Nanobody replacements against N-acetylglutamate synthase

Target, N-acetylglutamate synthase from Bacteroidota: MINYNNKVFVPLSNSENGEVDLSMRFVYQQTGNIVTSTYSGGRIRAGHLIALVDEQGNLDMRYHQVNDKGEITTGICKSTPEQLPNGKIRMHEKWQWTSGDQSEGESLLEEL

Starting nanobody, numbered sequentially along the chain: QVQLVESGGGMVQPGGSLRLSCAASGFTSEFAVDSWVRRAPGKGPEWVSDIIQVVGKTYYADSVKGRFTISRDNAKNTLYLQMNSLKPEDTALYYCVKKYWDGNWFKASWGQGTQVTVSS

Backbone model:
């Protein structure tokens, strides 16, 4: 079972309709089967996510954030881990806004 | 319905070359990660190479660096592995592997494999 506590993830890619930029860092904290992160950067002034972790390390995630226009934006994300040969983790993400136009996107992140 | 079909395997002498192909269909993903994985007789899977075409990144196992080249033709939705300077220890069943969104979670999809045999 993957332990996400204190892991740092960096975006490799994100769909154009997202608010995350590739310079951001996401530090995850984990207690039991709950993962959280507080983050900022790119178009995001302040953001927070919470996720449930299953036995395969999949994250069923909810996020809410304040963007650079002062709006609260919210979404869901399903994140699936891939263990790399060097022992680091790549996350495959499918997300959808639950605010605004409710559009979908994808992202890839890798552990720093 | 997703499908991966490998081809291009065969028998070759040490020092020879082969080019493997993997045709993909039914996948809908914006940021594809494509992989080659091989399985030698009686062994577990060994990762060989990754490509993330849209970010221009390629990765290789140490055992194949400098000899193998992964590439992708987006127009044909086809993944390639150019294998040069082949050695007997490269003998294996070679699979292409692709992550895909199945409507609920990302899953790994594996092809049937194509056999590469390197012997005198």
């Amino acid at each position: 079972m993957i332990n996400y506590n204190n892991k740092v993830f960096v975006p490799l890619s994100n769909s154009e309709n997202g608010e995350v930029d590739l310079s951001m860092r996401f530090v995850y904290q984990q207690t039991g089967n709950i993962v959280t992160s507080t983050y900022s950067g790119g178009r995001i002034r302040a953001g927070h996510l919470i996720a449930l972790v299953d036995e395969q390390g999949n994250l069923d995630m909810r996020y809410h954030q304040v963007n650079d226009k002062g709006e609260i934006t919210t979404g869901i994300c399903k994140s699936t881990p891939e263990q790399l040969p060097n022992g680091k983790i790549r996350m495959h993400e499918k997300w959808q806004w639950t605010s605004g136009d409710q559009s979908e996107g994808e992202s890839l992140l890798e552990e720093l | 319905q997703v499908q991966l079909v490998e081809s291009g395997g065969g028998m070759v002498q040490p020092g020879g070359s082969l080019r493997l192909s993997c045709a993909a269909s039914g996948f809908t993903s914006e940021f594809a990660v494509d992989s080659w994985v091989r399985r030698a007789p009686g062994k577990g899977p060994e990762w060989v190479s990754d490509i993330i075409q849209v970010v221009g990144k390629t990765y290789y196992a140490d055992s194949v660096k400098g000899r193998f080249t992964i590439s992708r033709d987006n127009a044909k939705n086809t993944l390639y592995l150019q294998m040069n300077s082949l050695k007997p220890e490269d003998t294996a069943l070679y699979y292409c592997v692709k992550k895909y969104w199945d409507g609920n979670w990302f899953k790994a999809s594996w092809g049937q494999g194509t056999q590469v045999t390197v012997s005198s």

All structures and binding changes here came from computed predictions of each variant's interface, and none was measured.

Step 1. When Q53R and N104D were applied to the starting design, predicted binding weakened sharply. The binder's Asn104, in CDR3, had hydrogen-bonded to target Lys78, while Gln53 in CDR2 had no consistent partner. The variant could not be placed reliably on the target. An aspartate would ordinarily suit a nearby lysine, so the contacts did not explain the loss. The starting design remained the incumbent.

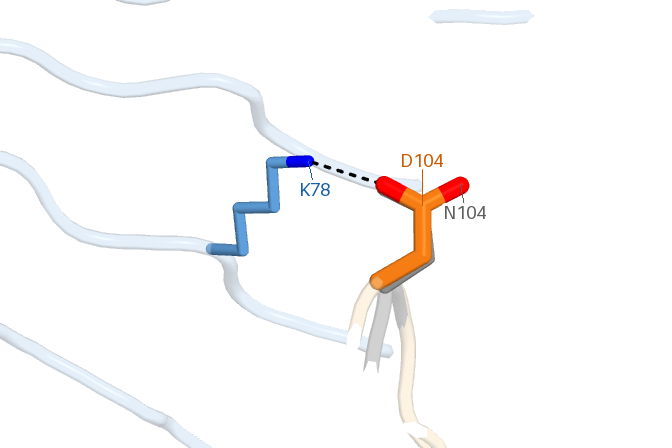
N104D beside target Lys78, with the old side chain in gray, the new one in orange and the target in blue. Dashes in these pictures mark polar contacts in a single prediction; some don't hold up in repeat predictions, and the text doesn't count them.

Step 2. Predicted affinity for the V33Y, F106L variant fell steeply, and no dependable complex emerged. The binder's Val33 (CDR1) had rested against target Arg90, His92 and Leu108, and its Phe106 (CDR3) against target Thr80, His92, Glu93 and Lys94. Tyrosine may have been too bulky for the first site, or leucine may have covered the strands less well than a flat ring.

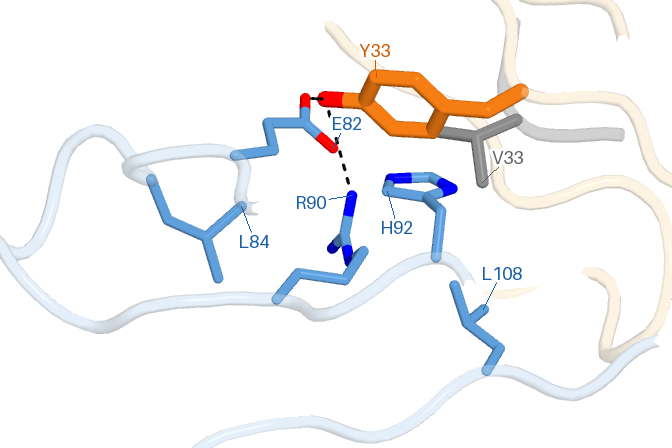
V33Y among target Glu82, Leu84, Arg90, His92 and Leu108.

Step 3. When E30K and Q53R were introduced, modelled binding improved greatly, and this variant became the incumbent. The binder's Glu30 (CDR1) had contacted target Ser15 and Glu106, yet neither new residue held a lasting contact. Packing shifted elsewhere: binder Ile52, Tyr59 and Trp101 gained target Arg90, Glu110 and Thr80, respectively, while some contacts lapsed, including binder Val33 with target Leu108. Removing a negative charge beside target Glu106 plausibly helped, although the effects of the two replacements could not be separated.

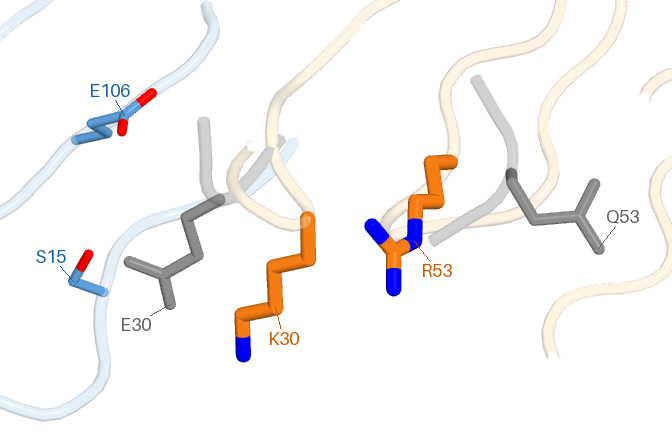
E30K and Q53R, shown with target Ser15 and Glu106.

Step 4. With D50G and N104P applied, the computed hold on the target became far weaker, with no trustworthy binding geometry. The binder's Asp50 (CDR2) had formed a salt bridge with target Arg90, and its Asn104 had lain against target Lys78. Glycine removed the bridging carboxylate, and proline may have distorted the CDR3 backbone.

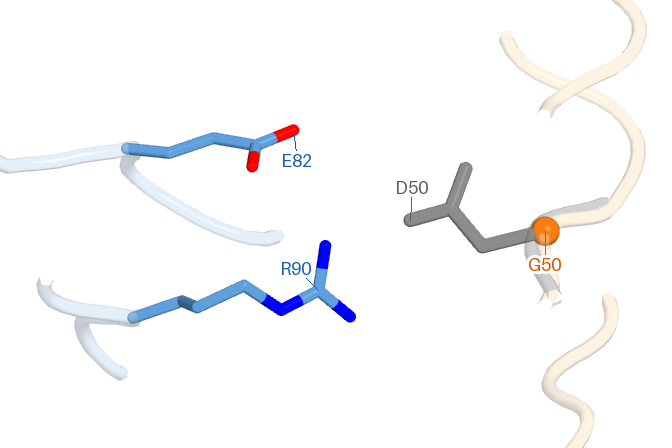
D50G laid onto the earlier design's pose, with target Glu82 and Arg90.

Step 5. Predicted affinity for the F31R, F106L variant went far down. The binder's Phe31 (CDR1) had spanned target Ser13 to Ser15 and Glu106 to Leu108. Arginine there hydrogen-bonded to the backbone of target Asn14 and formed a salt bridge with target Glu16, but covered only Asn14 and Glu106 of the old patch. Binder Leu106 still met target Thr80 and His92, as phenylalanine had. The new polar bonds apparently did not make up for losing one or both aromatic rings.

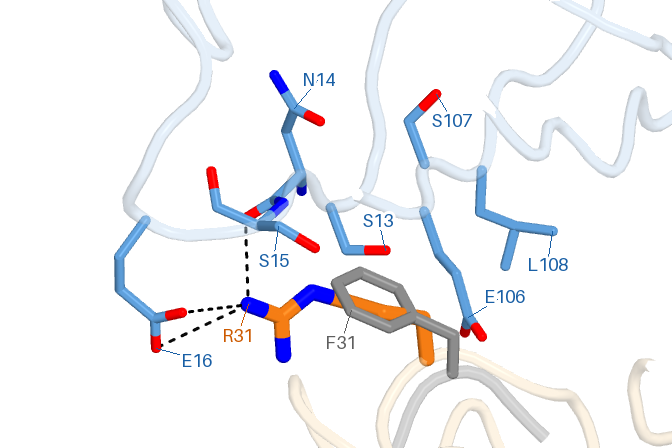
F31R with target Ser13 to Glu16 and Glu106 to Leu108.

Step 6. When V33W and N104L were introduced into the incumbent, predicted binding was severely weakened and the nanobody's placement became uncertain. Binder Val33 had sat against target Arg90 and His92, and binder Asn104 against target Lys78. As in step 2, a large ring at position 33 accompanied a large loss, suggesting limited room, though both steps included a second replacement.

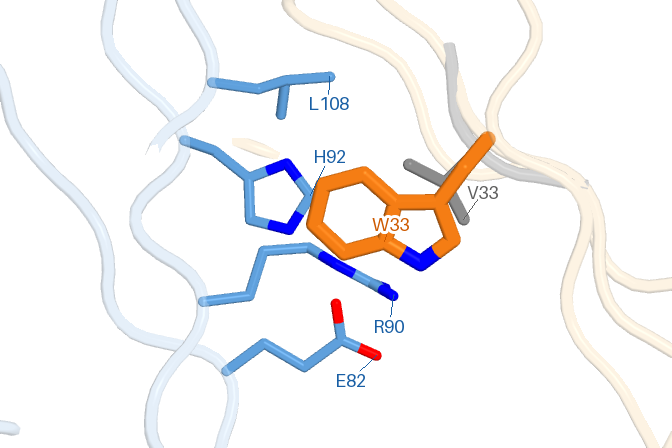
V33W laid onto the earlier design's pose, with target Glu82, Arg90, His92 and Leu108.

Step 7. Applying F31H and D50T greatly weakened the modelled interaction and left no credible bound arrangement. Histidine offered a smaller, more polar ring to the patch around target Ser13 and Leu108, and threonine lacked the charge that had paired with target Arg90. Either change could have accounted for the result.

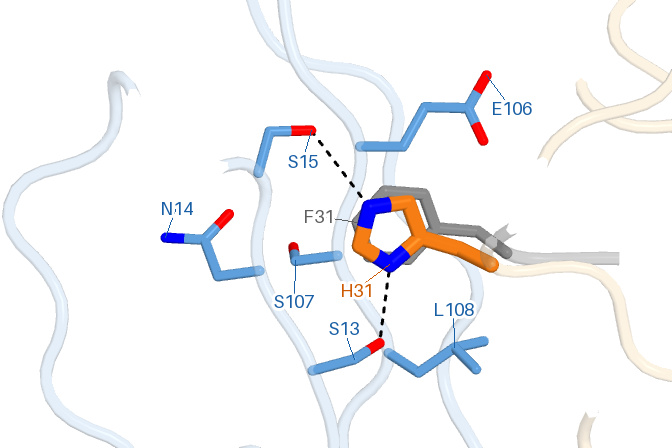
F31H with target Ser13 to Ser15 and Glu106 to Leu108.

Step 8. Expected affinity for the D50P, F106R variant dropped heavily, and its contacts could not be assigned. Proline removed the partner of target Arg90 and may have strained the binder's strand. Arginine put a flexible, charged chain where a ring had covered target Thr80 and His92, probably a poor exchange.

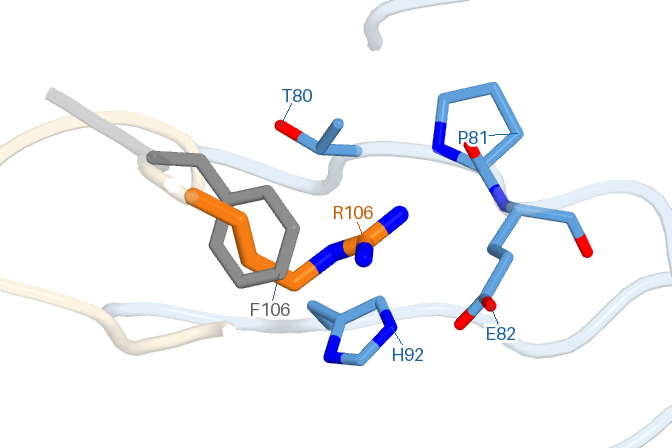
F106R laid onto the earlier design's pose, with target Thr80, Pro81, Glu82 and His92.

Step 9. When D34M and K107V were introduced, computed binding was much weaker, with no reliable complex. Neither the binder's Asp34 (CDR1) nor its Lys107 (CDR3) had consistently touched the target, so the contacts offered no explanation. These charged residues may have helped to hold the binding loops in shape.

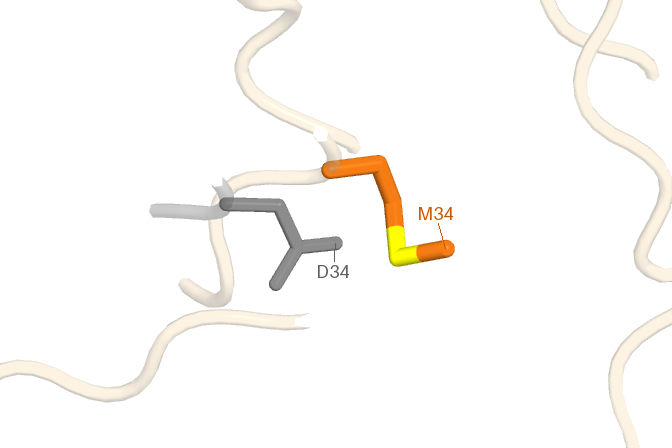
D34M, with no target residue near enough to be drawn.

Step 10. With D50Q and V54E applied, predicted binding weakened greatly. Binder Asp50 had paired with target Arg90 while lying close to the like-charged target Glu82, and glutamine hydrogen-bonded to both. This removed a possible repulsion but also the salt bridge, and the bridge from binder Lys99 to target Glu82 disappeared too. In CDR2, Glu54 lost valine's faint contact with target Ser13 and Leu108. The charge pairs may have been worth more than the new hydrogen bonds, although the added glutamate could also have hurt.

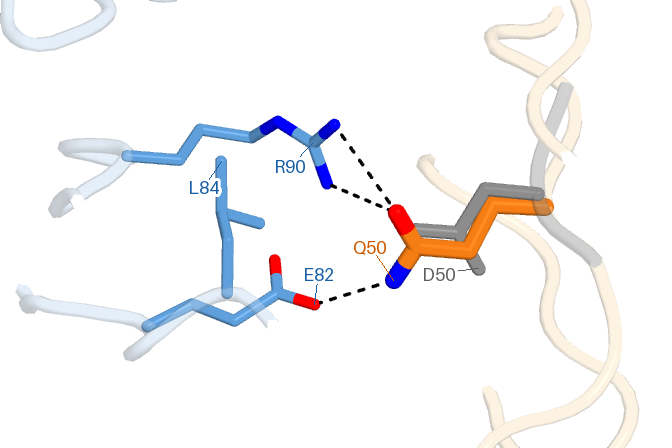
D50Q with target Glu82, Leu84 and Arg90.

Step 11. Predicted affinity for the F31V, K99T variant fell sharply, and no binding position was well supported. Valine was probably too small to span the patch under binder Phe31. The binder's Lys99 (CDR3), despite lying near the positive target Arg90, had formed a salt bridge with target Glu82 that a short, neutral threonine could not reproduce.

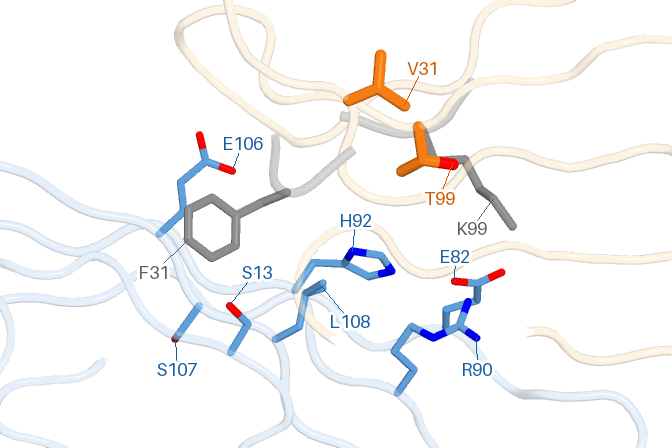
F31V and K99T laid onto the earlier design's pose, with target Ser13, Glu82, Arg90, His92 and Glu106 to Leu108.

Step 12. When F31A and V55S were introduced into the incumbent, modelled binding was greatly reduced. Binder Ala31 kept none of the ring's contacts, and nearby binder Ser29 lost its hydrogen bond to target Glu106. In CDR2, Ser55 gave up only valine's glancing contact with target Leu12 and Ser13. The missing ring therefore seemed the likelier cause, though it was not tested alone.

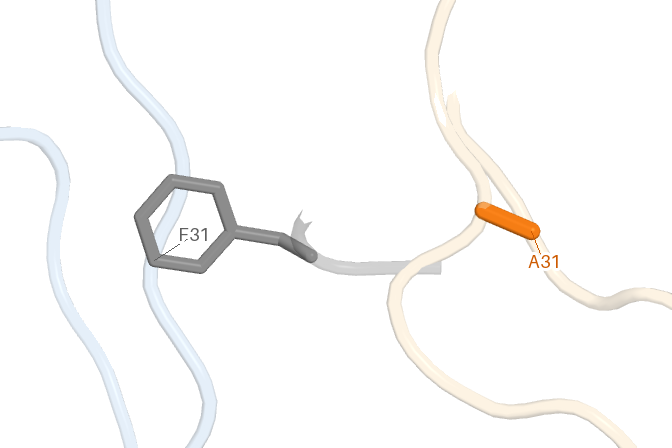
F31A, with the old binder laid onto the new pose and no target residue close enough to be drawn.

Step 13. Applying V55Y and F106R made the predicted interaction far weaker and left its geometry unresolved. Tyrosine added bulk where binder Val55 had only grazed target Leu12 and Ser13. As in step 8, arginine replaced the ring over target Thr80 and His92, again suggesting, without proving, that a charged chain did not suit that surface.

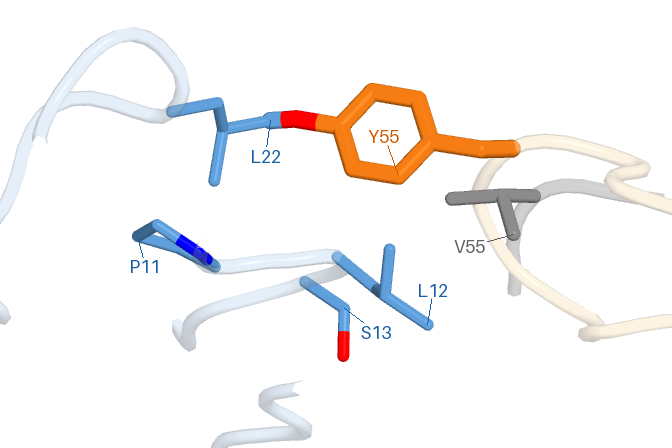
V55Y with target Pro11, Leu12, Ser13 and Leu22.

Step 14. Predicted affinity for the N104D, A108V variant went up, and it became the incumbent. Binder Asn104 had simply leaned on target Lys78, whereas Asp104 made a backbone hydrogen bond to it. Binder position 108, in CDR3, had no regular target contact before or after, and binder Trp101 lost touch with target Thr80. A negative charge near the lysine may have helped, or valine may have steadied the loop. N104D had also been part of the large loss in step 1, so any benefit seemed to depend on the surrounding sequence.

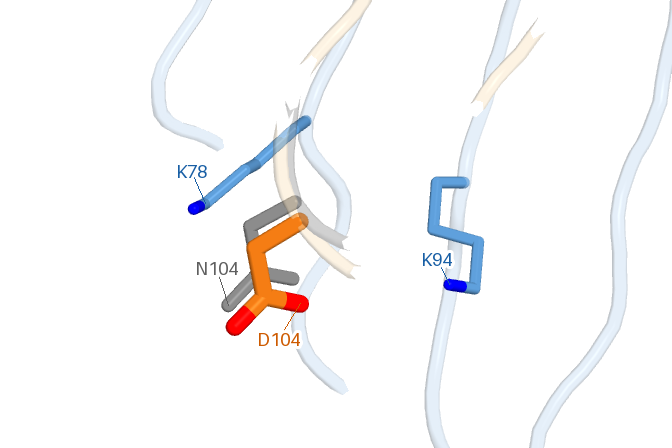
N104D with target Lys78 and Lys94.

Step 15. When I52Q and V55S were introduced, computed binding was weakened. The binder's Ile52 (CDR2) had lightly brushed target Leu12, Arg90, Leu108 and Glu110, and glutamine settled against that Leu108 and hydrogen-bonded to Glu110. Binder Ser55 kept a faint contact with target Leu12 but not Ser13. The added contacts did not explain the decline, though shielding polar groups from water near the target's leucines may have carried a cost.

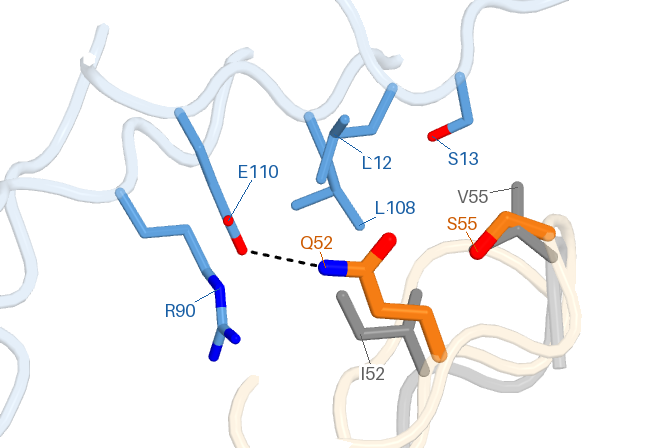
I52Q and V55S with target Leu12, Ser13, Arg90, Leu108 and Glu110.

Step 16. With S29A and V54T applied, predicted binding persisted essentially unchanged, and the incumbent was kept. Binder Ala29 (CDR1) lost serine's hydrogen bond to target Glu106, while binder Thr54 hydrogen-bonded to target Ser13, against which valine had rested. A backbone hydrogen bond from binder Gly103 to target Lys94 also lapsed. These changes either offset one another or mattered little.

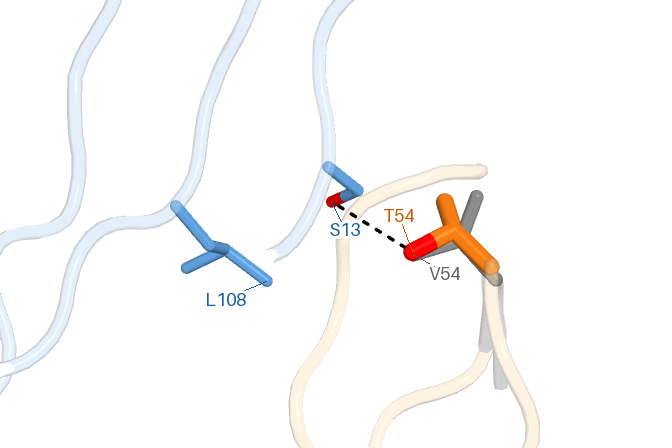
V54T with target Ser13 and Leu108.

The best design came from step 14, carried E30K, Q53R, N104D and A108V, and was predicted to bind far better than the start: QVQLVESGGGMVQPGGSLRLSCAASGFTSKFAVDSWVRRAPGKGPEWVSDIIRVVGKTYYADSVKGRFTISRDNAKNTLYLQMNSLKPEDTALYYCVKKYWDGDWFKVSWGQGTQVTVSS

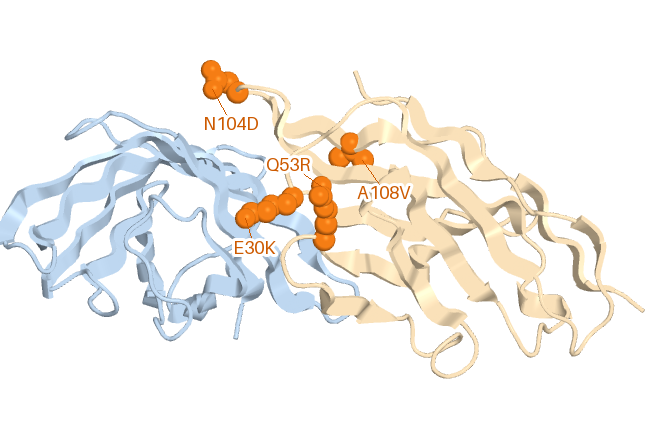
The final complex, with the target in pale blue, the binder in pale orange and the side chains that differ from the start as orange spheres.

Overall, the predictions favored aromatic side chains lying across the target's strands. Binder Phe31 covered target Ser13 to Ser15 and Glu106 to Leu108, and binder Phe106 covered target Thr80 and His92. They also favored a compact binder Val33 against target Arg90 and His92, and complementary charges, with binder Asp50 facing target Arg90 and binder Lys99 facing target Glu82. Every variant that altered one of these five binder positions fared far worse, though replacements always came in pairs. Binder Trp101 around target Lys78 and Lys94, Tyr59 at target Glu110 and framework Trp47 on target Pro85 also made contact but were never varied.

The predicted gains left that core in place and came from binder Lys30 with Arg53, then Asp104 with Val108. Binder positions 29 and 54 tolerated a pair of conservative changes. The predictions argued against replacing the phenylalanines at 31 and 106, putting large rings at 33, neutralizing 50 or 99, making 52 and 55 polar together, or making both Asp34 and Lys107 hydrophobic, even though those two held no lasting contact with the target.